The binder covered a mostly helical surface of an HPt domain-containing protein from an Alphaproteobacteria bacterium. The site ran from a leucine-rich helix, through a short charged loop, into the following helix, and took in a neighbouring helical patch rich in small residues.

Target sequence: MGYDVDVIDLDMLKQVQTLLKERWPELVDGYLESATTYIDNIKNGLVDGDAHVVSSNAHPLKSSSSGIGIVSVGEIAGAIEDGAKGAIENGADMSHLDDLVLLLDDAFQRAVPRLRATVGECASV

Starting nanobody (VHH): QVQLVETGGGLVQAGGSLRLSCAASGRGFSIYVMAWFRQAPGTEREFVALILNFGWAFYADSVKGRFVISRDNDKNMAYLQMNSLKSEDTAIYYCGATVLSDEGGVLDSGEIAYWGQGTQVTVSS

Predicted structure:
Amino acid sequence: MGYDVDVIDLDMLKQVQTLLKERWPELVDGYLESATTYIDNIKNGLVDGDAHVVSSNAHPLKSSSSGIGIVSVGEIAGAIEDGAKGAIENGADMSHLDDLVLLLDDAFQRAVPRLRATVGECASV
Amino acid sequence: QVQLVETGGGLVQAGGSLRLSCAASGRGFSIYVMAWFRQAPGTEREFVALILNFGWAFYADSVKGRFVISRDNDKNMAYLQMNSLKSEDTAIYYCGATVLSDEGGVLDSGEIAYWGQGTQVTVSS
């Protein structure tokens, strides 16, 4: 079972963009900055074997990504969070999360230019 | 549909702090964008702050850095922490709620679907 790395819910993204109007660039900048930080912390947490760091960063990444319609990032972050919680609760091995982090990074890199383009569209109108 | 009740208003000295609460009843609190607006005599309701259903917050420039909006989806509550209060913050404060849609925003009072009754905040010199 693979995760699709290139799924954005365009209707949800448009709804949040419409809600925020002139504040939309502020959300996009904040999301990209925060998501970059969360992904870096997840990577470092996996290197360190620190399931709490992985879980505590995957959760807000999942929530914010899903909330604006970045479905691929949200779903993969959710799977990473679940794996980290398994390690916290049951001592489960986290080695399978290495592949999910590669998919997460791919999904995020695909989302960045699509999200930035929505700011350019807003600014040019 | 949601019903909203504000509490926590009152008289406070300039430089002081006050915390407003908005209790929501009805179904689906977790899907609403929550907002605070205020209205001084002789003016229109003006946007103060909003918080998205996944916890991201946005502020009017006049209150940024002084006010903090938050929500507790488990308790169906939204809050507005107001610090470093000024006399120009004197107003009736209204809690508002709306859902995402293709056609509406949240930054204009005409776009809010549900309102509380308001609570008076008076800041004295």
């Amino acid at each position: 079972m693979g995760y699709d790395v290139d799924v954005i819910d365009l209707d949800m993204l448009k709804q949040v963009q419409t809600l925020l109007k002139e504040r939309w660039p502020e959300l996009v900048d904040g999301y990209l900055e925060s998501a970059t930080t969360y992904i870096d912390n997840i990577k470092n947490g996996l290197v360190d074997g620190d399931a709490h760091v992985v879980s505590s960063n995957a959760h807000p990444l999942k929530s914010s990504s899903s909330g604006i319609g970045i479905v691929s990032v949200g779903e993969i972050a959710g799977a990473i969070e679940d794996g980290a919680k398994g390690a916290i609760e049951n001592g489960a091995d986290m080695s399978h999360l290495d592949d999910l982090v590669l998919l997460l990074d791919d999904a995020f890199q695909r989302a960045v230019p699509r999200l930035r383009a929505t700011v350019g569209e807003c600014a040019s109108v | 549909q949601v019903q909203l009740v504000e509490t926590g208003g009152g008289l406070v000295q300039a430089g002081g702090s006050l915390r407003l609460s908005c209790a929501a009843s009805g179904r689906g609190f977790s899907i609403y964008v929550m907002a605070w607006f205020r209205q001084a005599p002789g003016t229109e309701r003006e946007f103060v702050a909003l918080i998205l259903n996944f916890g991201w917050a946005f502020y009017a420039d006049s209150v940024k850095g002084r006010f903090v909006i938050s929500r507790d989806n488990d308790k169906n509550m939204a809050y507005l922490q107001m610090n470093s209060l000024k006399s120009e913050d004197t107003a009736i404060y209204y809690c508002g709620a709306t859902v995402l849609s293709d056609e509406g925003g949240v930054l204009d009072s005409g776009e809010i679907a549900y309102w509380g009754q308001g609570t008076q905040v008076t800041v004295s010199s």

Residues are numbered sequentially along each chain, not by an antibody scheme. All structures and outcomes here were computed, and none was measured.

In the starting model, the binder's Val33 (CDR1), Leu50 (CDR2), Leu100 and Val106 (both CDR3) gathered around target Leu19 and Leu20. CDR2 also laid Phe54, Trp56 and Phe58 across the helices, while binder Lys64 and Glu111 formed salt bridges with target Glu26 and Lys21, respectively. Each candidate was built from, and compared with, the best design so far, called the template.

## Candidate 1: F58W, T98F

Together, F58W and T98F were predicted to weaken binding greatly. Phe58 had rested against target Leu20, Glu26 and Leu27, while Thr98 in CDR3 only grazed Leu19. Both changes added bulk, so crowding was possible, but no reliable pose emerged to show it.

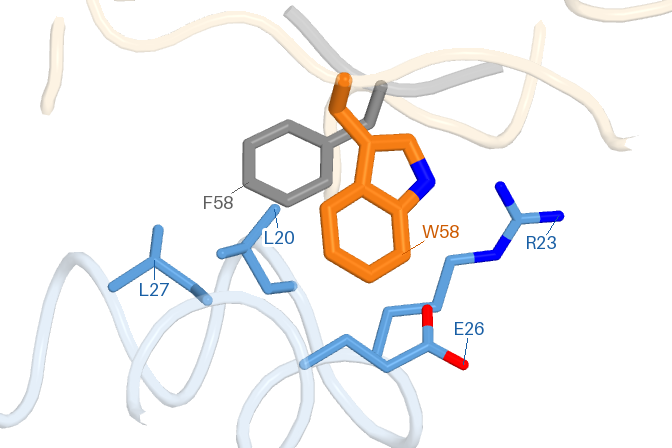
F58W is shown with the old side chain in gray, the new one in orange, and target Leu20, Arg23, Glu26 and Leu27 in blue. Dashes in these pictures mark polar contacts in a single prediction; the text follows the consensus of the predictions, so the two can differ.

## Candidate 2: W56G, G104S

W56G with G104S was expected to hurt badly. Trp56 had covered target Gly30, Tyr31 and Ser64, and Gly104 in CDR3 had brushed Thr18 and Leu19. The candidate could not be placed confidently. Losing the large ring may have mattered, as may losing glycine's flexibility in CDR3.

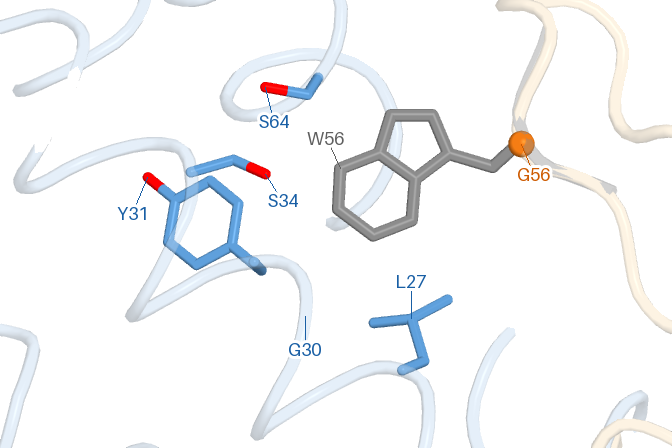
W56G is shown with target Leu27, Gly30, Tyr31, Ser34 and Ser64.

## Candidate 3: Y59N, E103Q, G105S, L107G

For Y59N, E103Q, G105S and L107G combined, the prediction was weaker binding. Tyr59 in CDR2 had made a backbone hydrogen bond to target Arg23. In CDR3, Gly105 and Leu107 had lightly touched the region around target Lys21, and Glu103 had no lasting contact. With the new pose uncertain, the cause stayed unresolved.

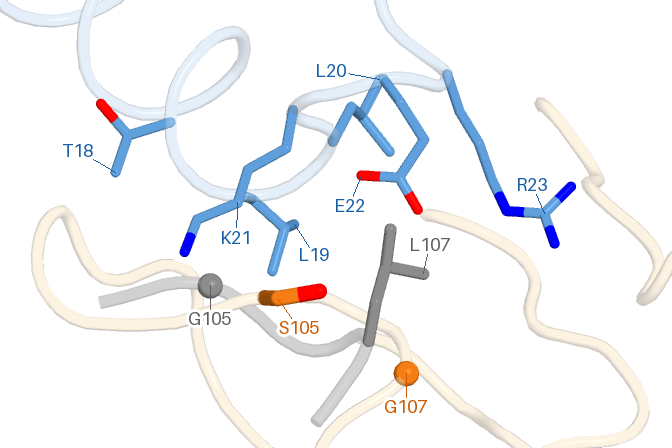
L107G and G105S appear beside target Thr18 through Arg23.

## Candidate 4: L100N, V106A

L100N and V106A were predicted to strengthen binding, and both entered the template. Ala106 stayed against target Leu19 and gained a backbone-to-backbone hydrogen bond with it, while binder Leu107 settled onto Arg23. Asn100 kept only a trace of leucine's contact with target Gln15, Val16 and Leu19. The smaller alanine may have let the loop approach more closely, though neither change was tested alone.

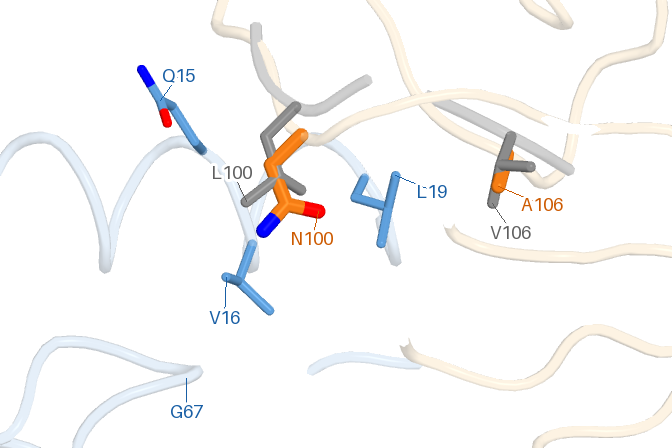
L100N and V106A are drawn with target Gln15, Val16, Leu19 and Gly67.

## Candidate 5: W56F, A106G

Pairing W56F with A106G was expected to hurt considerably. Phe56 still met target Leu27, Gly30 and Tyr31 but no longer reached Ser34 or Ser64. Gly106 lost the hydrogen bond to target Leu19 and most of the packing, perhaps because removing the methyl group loosened the loop.

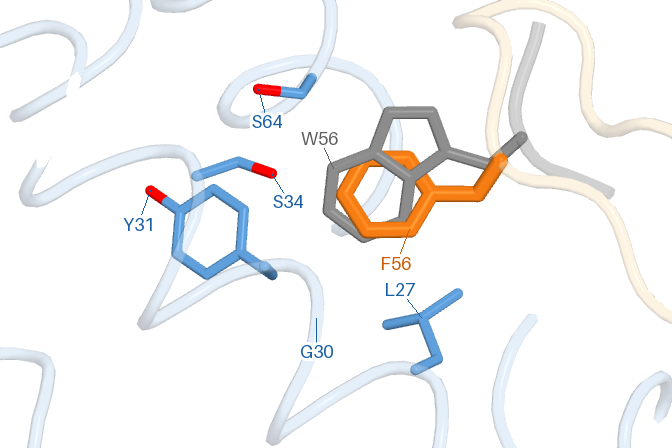
W56F appears with target Leu27, Gly30, Tyr31, Ser34 and Ser64.

## Candidate 6: F58Y, Y59R, T98L, L107V

F58Y, Y59R, T98L and L107V were predicted to weaken binding sharply. Binder Tyr59 and Leu107 had both engaged target Arg23, with Phe58 nearby and Thr98 at the edge of Leu19. Arg59 might have repelled Arg23, but there was no dependable pose to check this against.

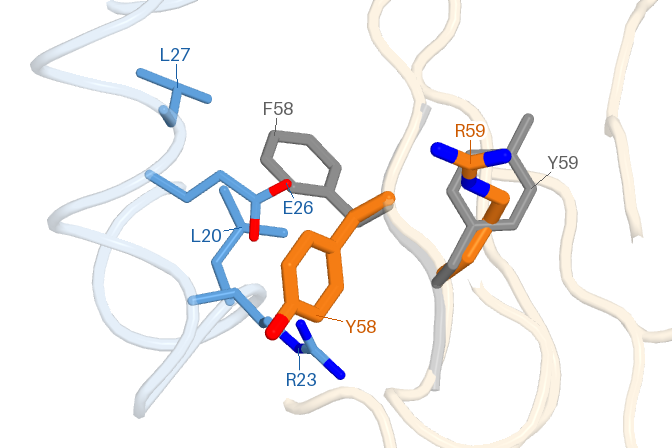
F58Y and Y59R are shown with target Leu20, Arg23, Glu26 and Leu27.

## Candidate 7: F54L, Y59L

Two CDR2 changes, F54L and Y59L, were expected to hurt severely. Phe54 had lain over target Ser63, Ser64, Gly67 and Ile68, and Tyr59 had bonded to Arg23. The candidate's placement was uncertain. A branched leucine may fit that patch of mostly small residues less well than a flat ring.

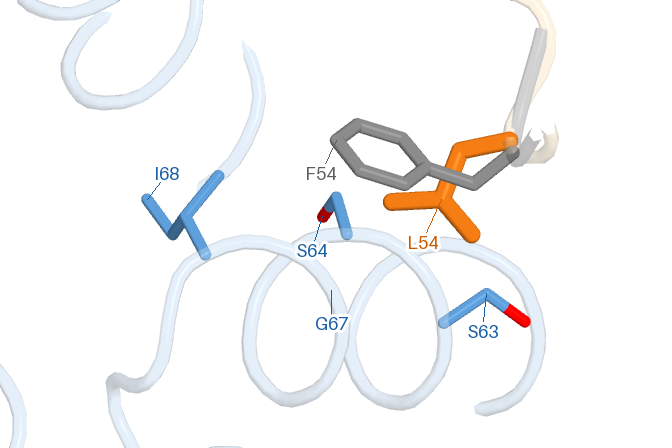
F54L is drawn with target Ser63, Ser64, Gly67 and Ile68.

## Candidate 8: T98A, S101R, D102E, G105A

With T98A, S101R, D102E and G105A in CDR3, binding was predicted to weaken greatly. The original residues had only skimmed the target helix around Gln15, Thr18 and Leu19. Such faint contacts did not explain the loss, and no trustworthy pose was found.

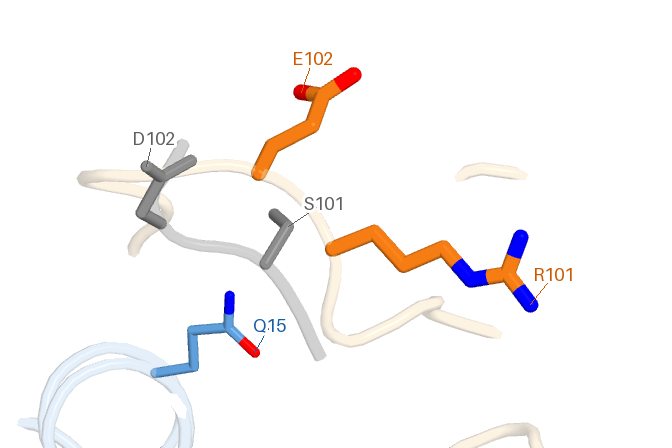
S101R and D102E appear with target Gln15.

## Candidate 9: D102Q, G104Q

D102Q plus G104Q was expected to hurt substantially. Asp102 had grazed target Gln15, and Gly104 had grazed Thr18 and Leu19. The new complex could not be modelled confidently, so an altered CDR3 shape was only a guess at the cause.

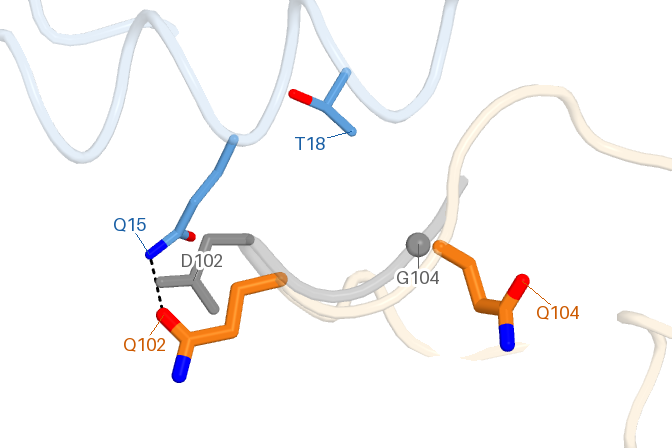
D102Q and G104Q are shown with target Gln15 and Thr18.

## Candidate 10: S101R

On its own, S101R was predicted to weaken binding sharply. Ser101 had made only glancing contact with target Gln15 and Thr18, yet its replacement left no reliable pose. A long, charged side chain may not fit this part of CDR3, which could also account for candidate 8.

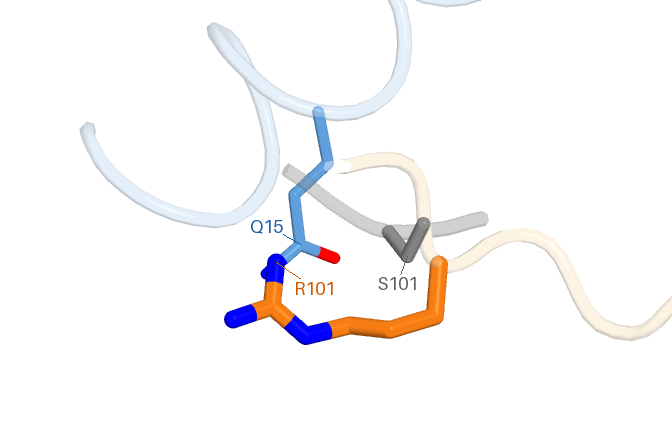
S101R is drawn with target Gln15.

## Candidate 11: W56F, F58L

W56F combined with F58L was expected to help, and the pair was carried forward. Leu58 kept target Leu20 and Glu26 and traded Leu27 for Arg23, while Phe56 only brushed Leu27 and Gly30. The thinner contacts at position 56 did not explain the gain. Since W56F had also appeared in candidate 5, the accompanying change seemed to matter.

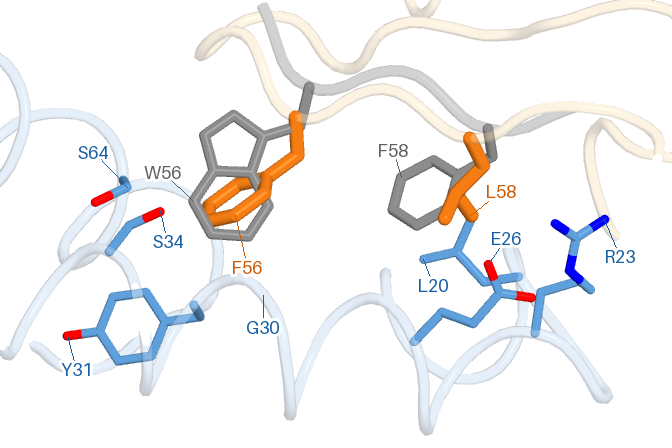
W56F and F58L appear with target residues including Leu20, Arg23, Glu26 and Gly30.

## Candidate 12: G105S

The single change G105S was predicted to strengthen binding and joined the template. Where glycine had hardly met the target, serine hydrogen-bonded to the Leu19 backbone and nestled against Leu19 and Lys21. That apparently outweighed lost packing between binder Leu52 and target Leu20. In candidate 3, the other changes or the earlier template may have masked this benefit.

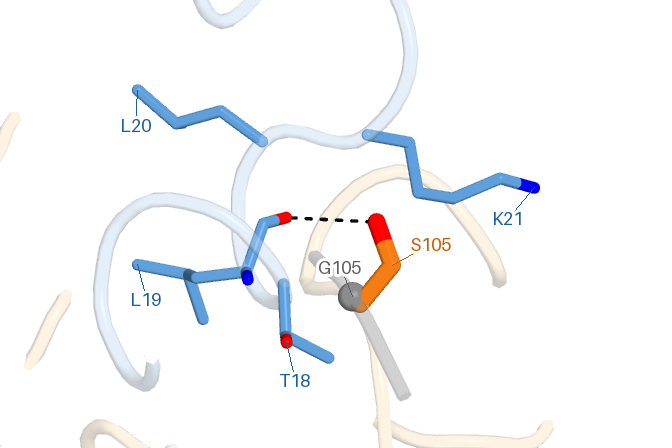
G105S is shown with target Thr18, Leu19, Leu20 and Lys21.

## Candidate 13: L52I, D102T

L52I and D102T were expected to hurt. Ile52 in CDR2 pressed against target Leu19 and Leu20, where leucine's contacts had been slight, and Thr102 lost aspartate's light touch on Gln15 and Thr18. Added packing therefore did not guarantee a gain, and the contacts left the loss unexplained.

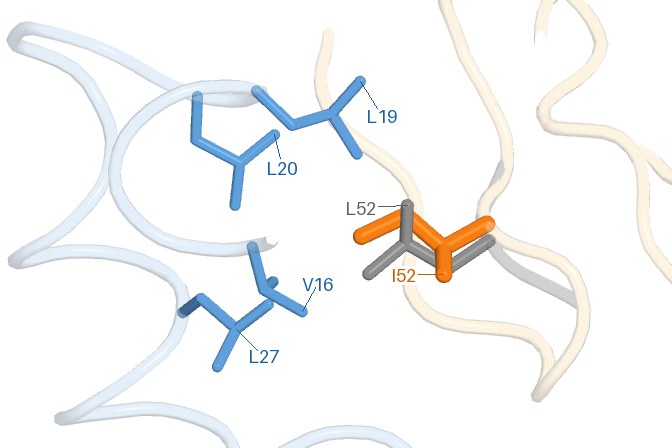
L52I is drawn with target Val16, Leu19, Leu20 and Leu27.

## Candidate 14: L50F, L58T

After L50F and L58T, binding was predicted to be much weaker. Both binder leucines had leaned on target Leu20, with Leu58 also reaching Arg23 and Glu26. No convincing pose emerged. Phenylalanine may have crowded Leu20, or the shorter, polar threonine may have covered it poorly.

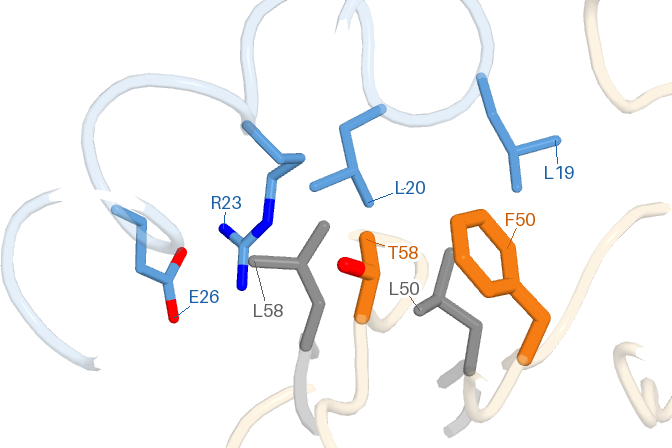
L58T and L50F appear with target Leu19, Leu20, Arg23 and Glu26.

## Candidate 15: A106L

A106L alone was expected to hurt badly. Leu106 kept the backbone hydrogen bond and packing with target Leu19, and binder Asn100 gained contact there. However, binder Val33 and Leu50 lost their hold on Leu19 and Leu20, respectively. The larger side chain probably wedged those surfaces apart.

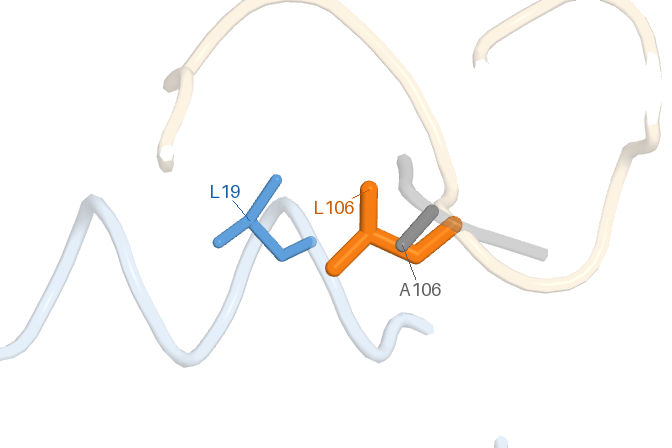
A106L is shown with target Leu19.

## Candidate 16: F54Y, V99R, N100L, S109A

F54Y, V99R, N100L and S109A were predicted to strengthen binding, and all passed into the template. Restoring Leu100 recovered packing against target Gln15, Val16 and Leu19, while Tyr54 covered the same patch as phenylalanine. Arg99 and Ala109 in CDR3 had no persistent target contact. Renewed hydrophobic burial was a plausible reason, but no change was isolated.

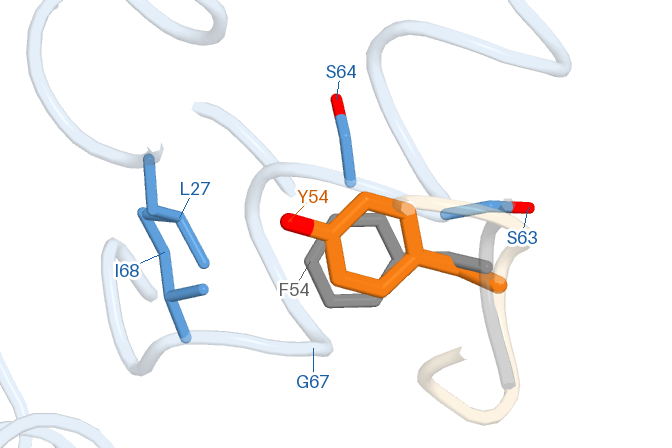
F54Y is drawn with target Leu27, Ser63, Ser64, Gly67 and Ile68.

## Candidate 17: F56I

F56I was predicted to weaken binding greatly. Phe56 had lain against target Glu26 and Leu27, whereas Ile56 met Leu27 and Ser64. Although binder Lys64 gained a salt bridge to target Glu26, Tyr54 lost target Ser64 and Ile68, and Leu58 lost Arg23. The ring may have helped position its CDR2 neighbours.

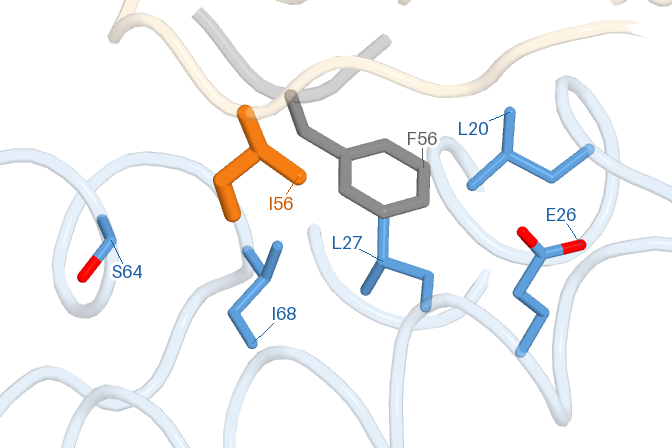
F56I appears with target Leu20, Glu26, Leu27, Ser64 and Ile68.

## Candidate 18: Y54L, L107Y

Y54L with L107Y was expected to hurt severely. Tyr54 had covered the patch around target Gly67, and Leu107 had sat against Leu20 and Arg23. Without a reliable pose, losing a ring at one site could not be distinguished from adding bulk at the other.

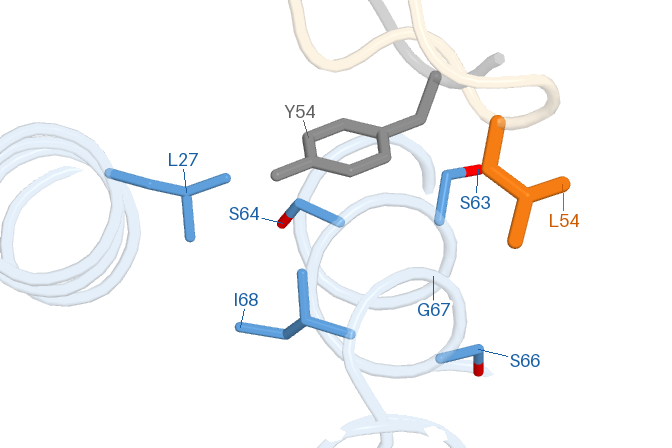
Y54L is shown with target Leu27, Ser63, Ser64, Ser66, Gly67 and Ile68.

## The resulting design

Candidate 16 was the best overall, with a confidently modelled interface and far stronger predicted binding than the start. It carried F54Y, W56F, F58L, V99R, G105S, V106A and S109A.

Final sequence: QVQLVETGGGLVQAGGSLRLSCAASGRGFSIYVMAWFRQAPGTEREFVALILNYGFALYADSVKGRFVISRDNDKNMAYLQMNSLKSEDTAIYYCGATRLSDEGSALDAGEIAYWGQGTQVTVSS

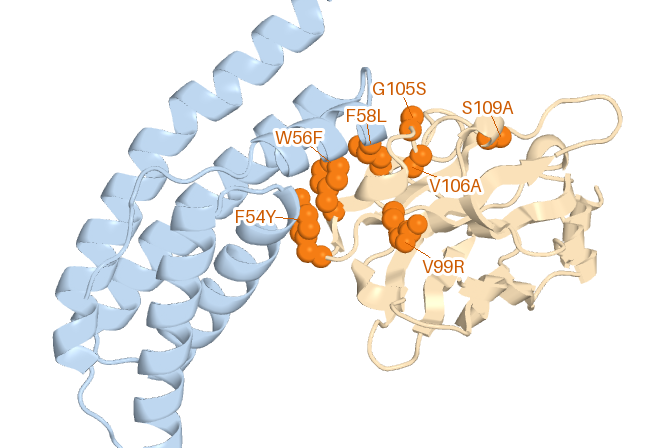
The final complex shows the target in pale blue and the binder in pale orange, with side chains that differ from the start as orange spheres.

The predictions favored a binder that enclosed target Leu19 and Leu20 with aliphatic side chains: Val33, Leu50, Leu100 and Leu107. Beside these they favored small residues, Ser105 and Ala106, each hydrogen-bonded to the Leu19 backbone. The binder's acidic Asp108 and Glu111 paired with target Lys21, though neither was varied.

In CDR2, the favored arrangement put an aromatic ring at 54 over target Ser63, Ser64, Gly67 and Ile68, phenylalanine at 56 against Glu26 and Leu27, and leucine at 58 against Arg23 and Glu26. Binder Tyr59 kept its backbone hydrogen bond to Arg23.

The predictions argued most directly against arginine at 101, leucine at 106 and isoleucine at 56, each tested alone. They also cautioned against leucine at 54, glycine at 106, larger rings at 58, and replacing binder Tyr59, Thr98, Asp102, Gly104 or Leu107, although that evidence came only from combined changes.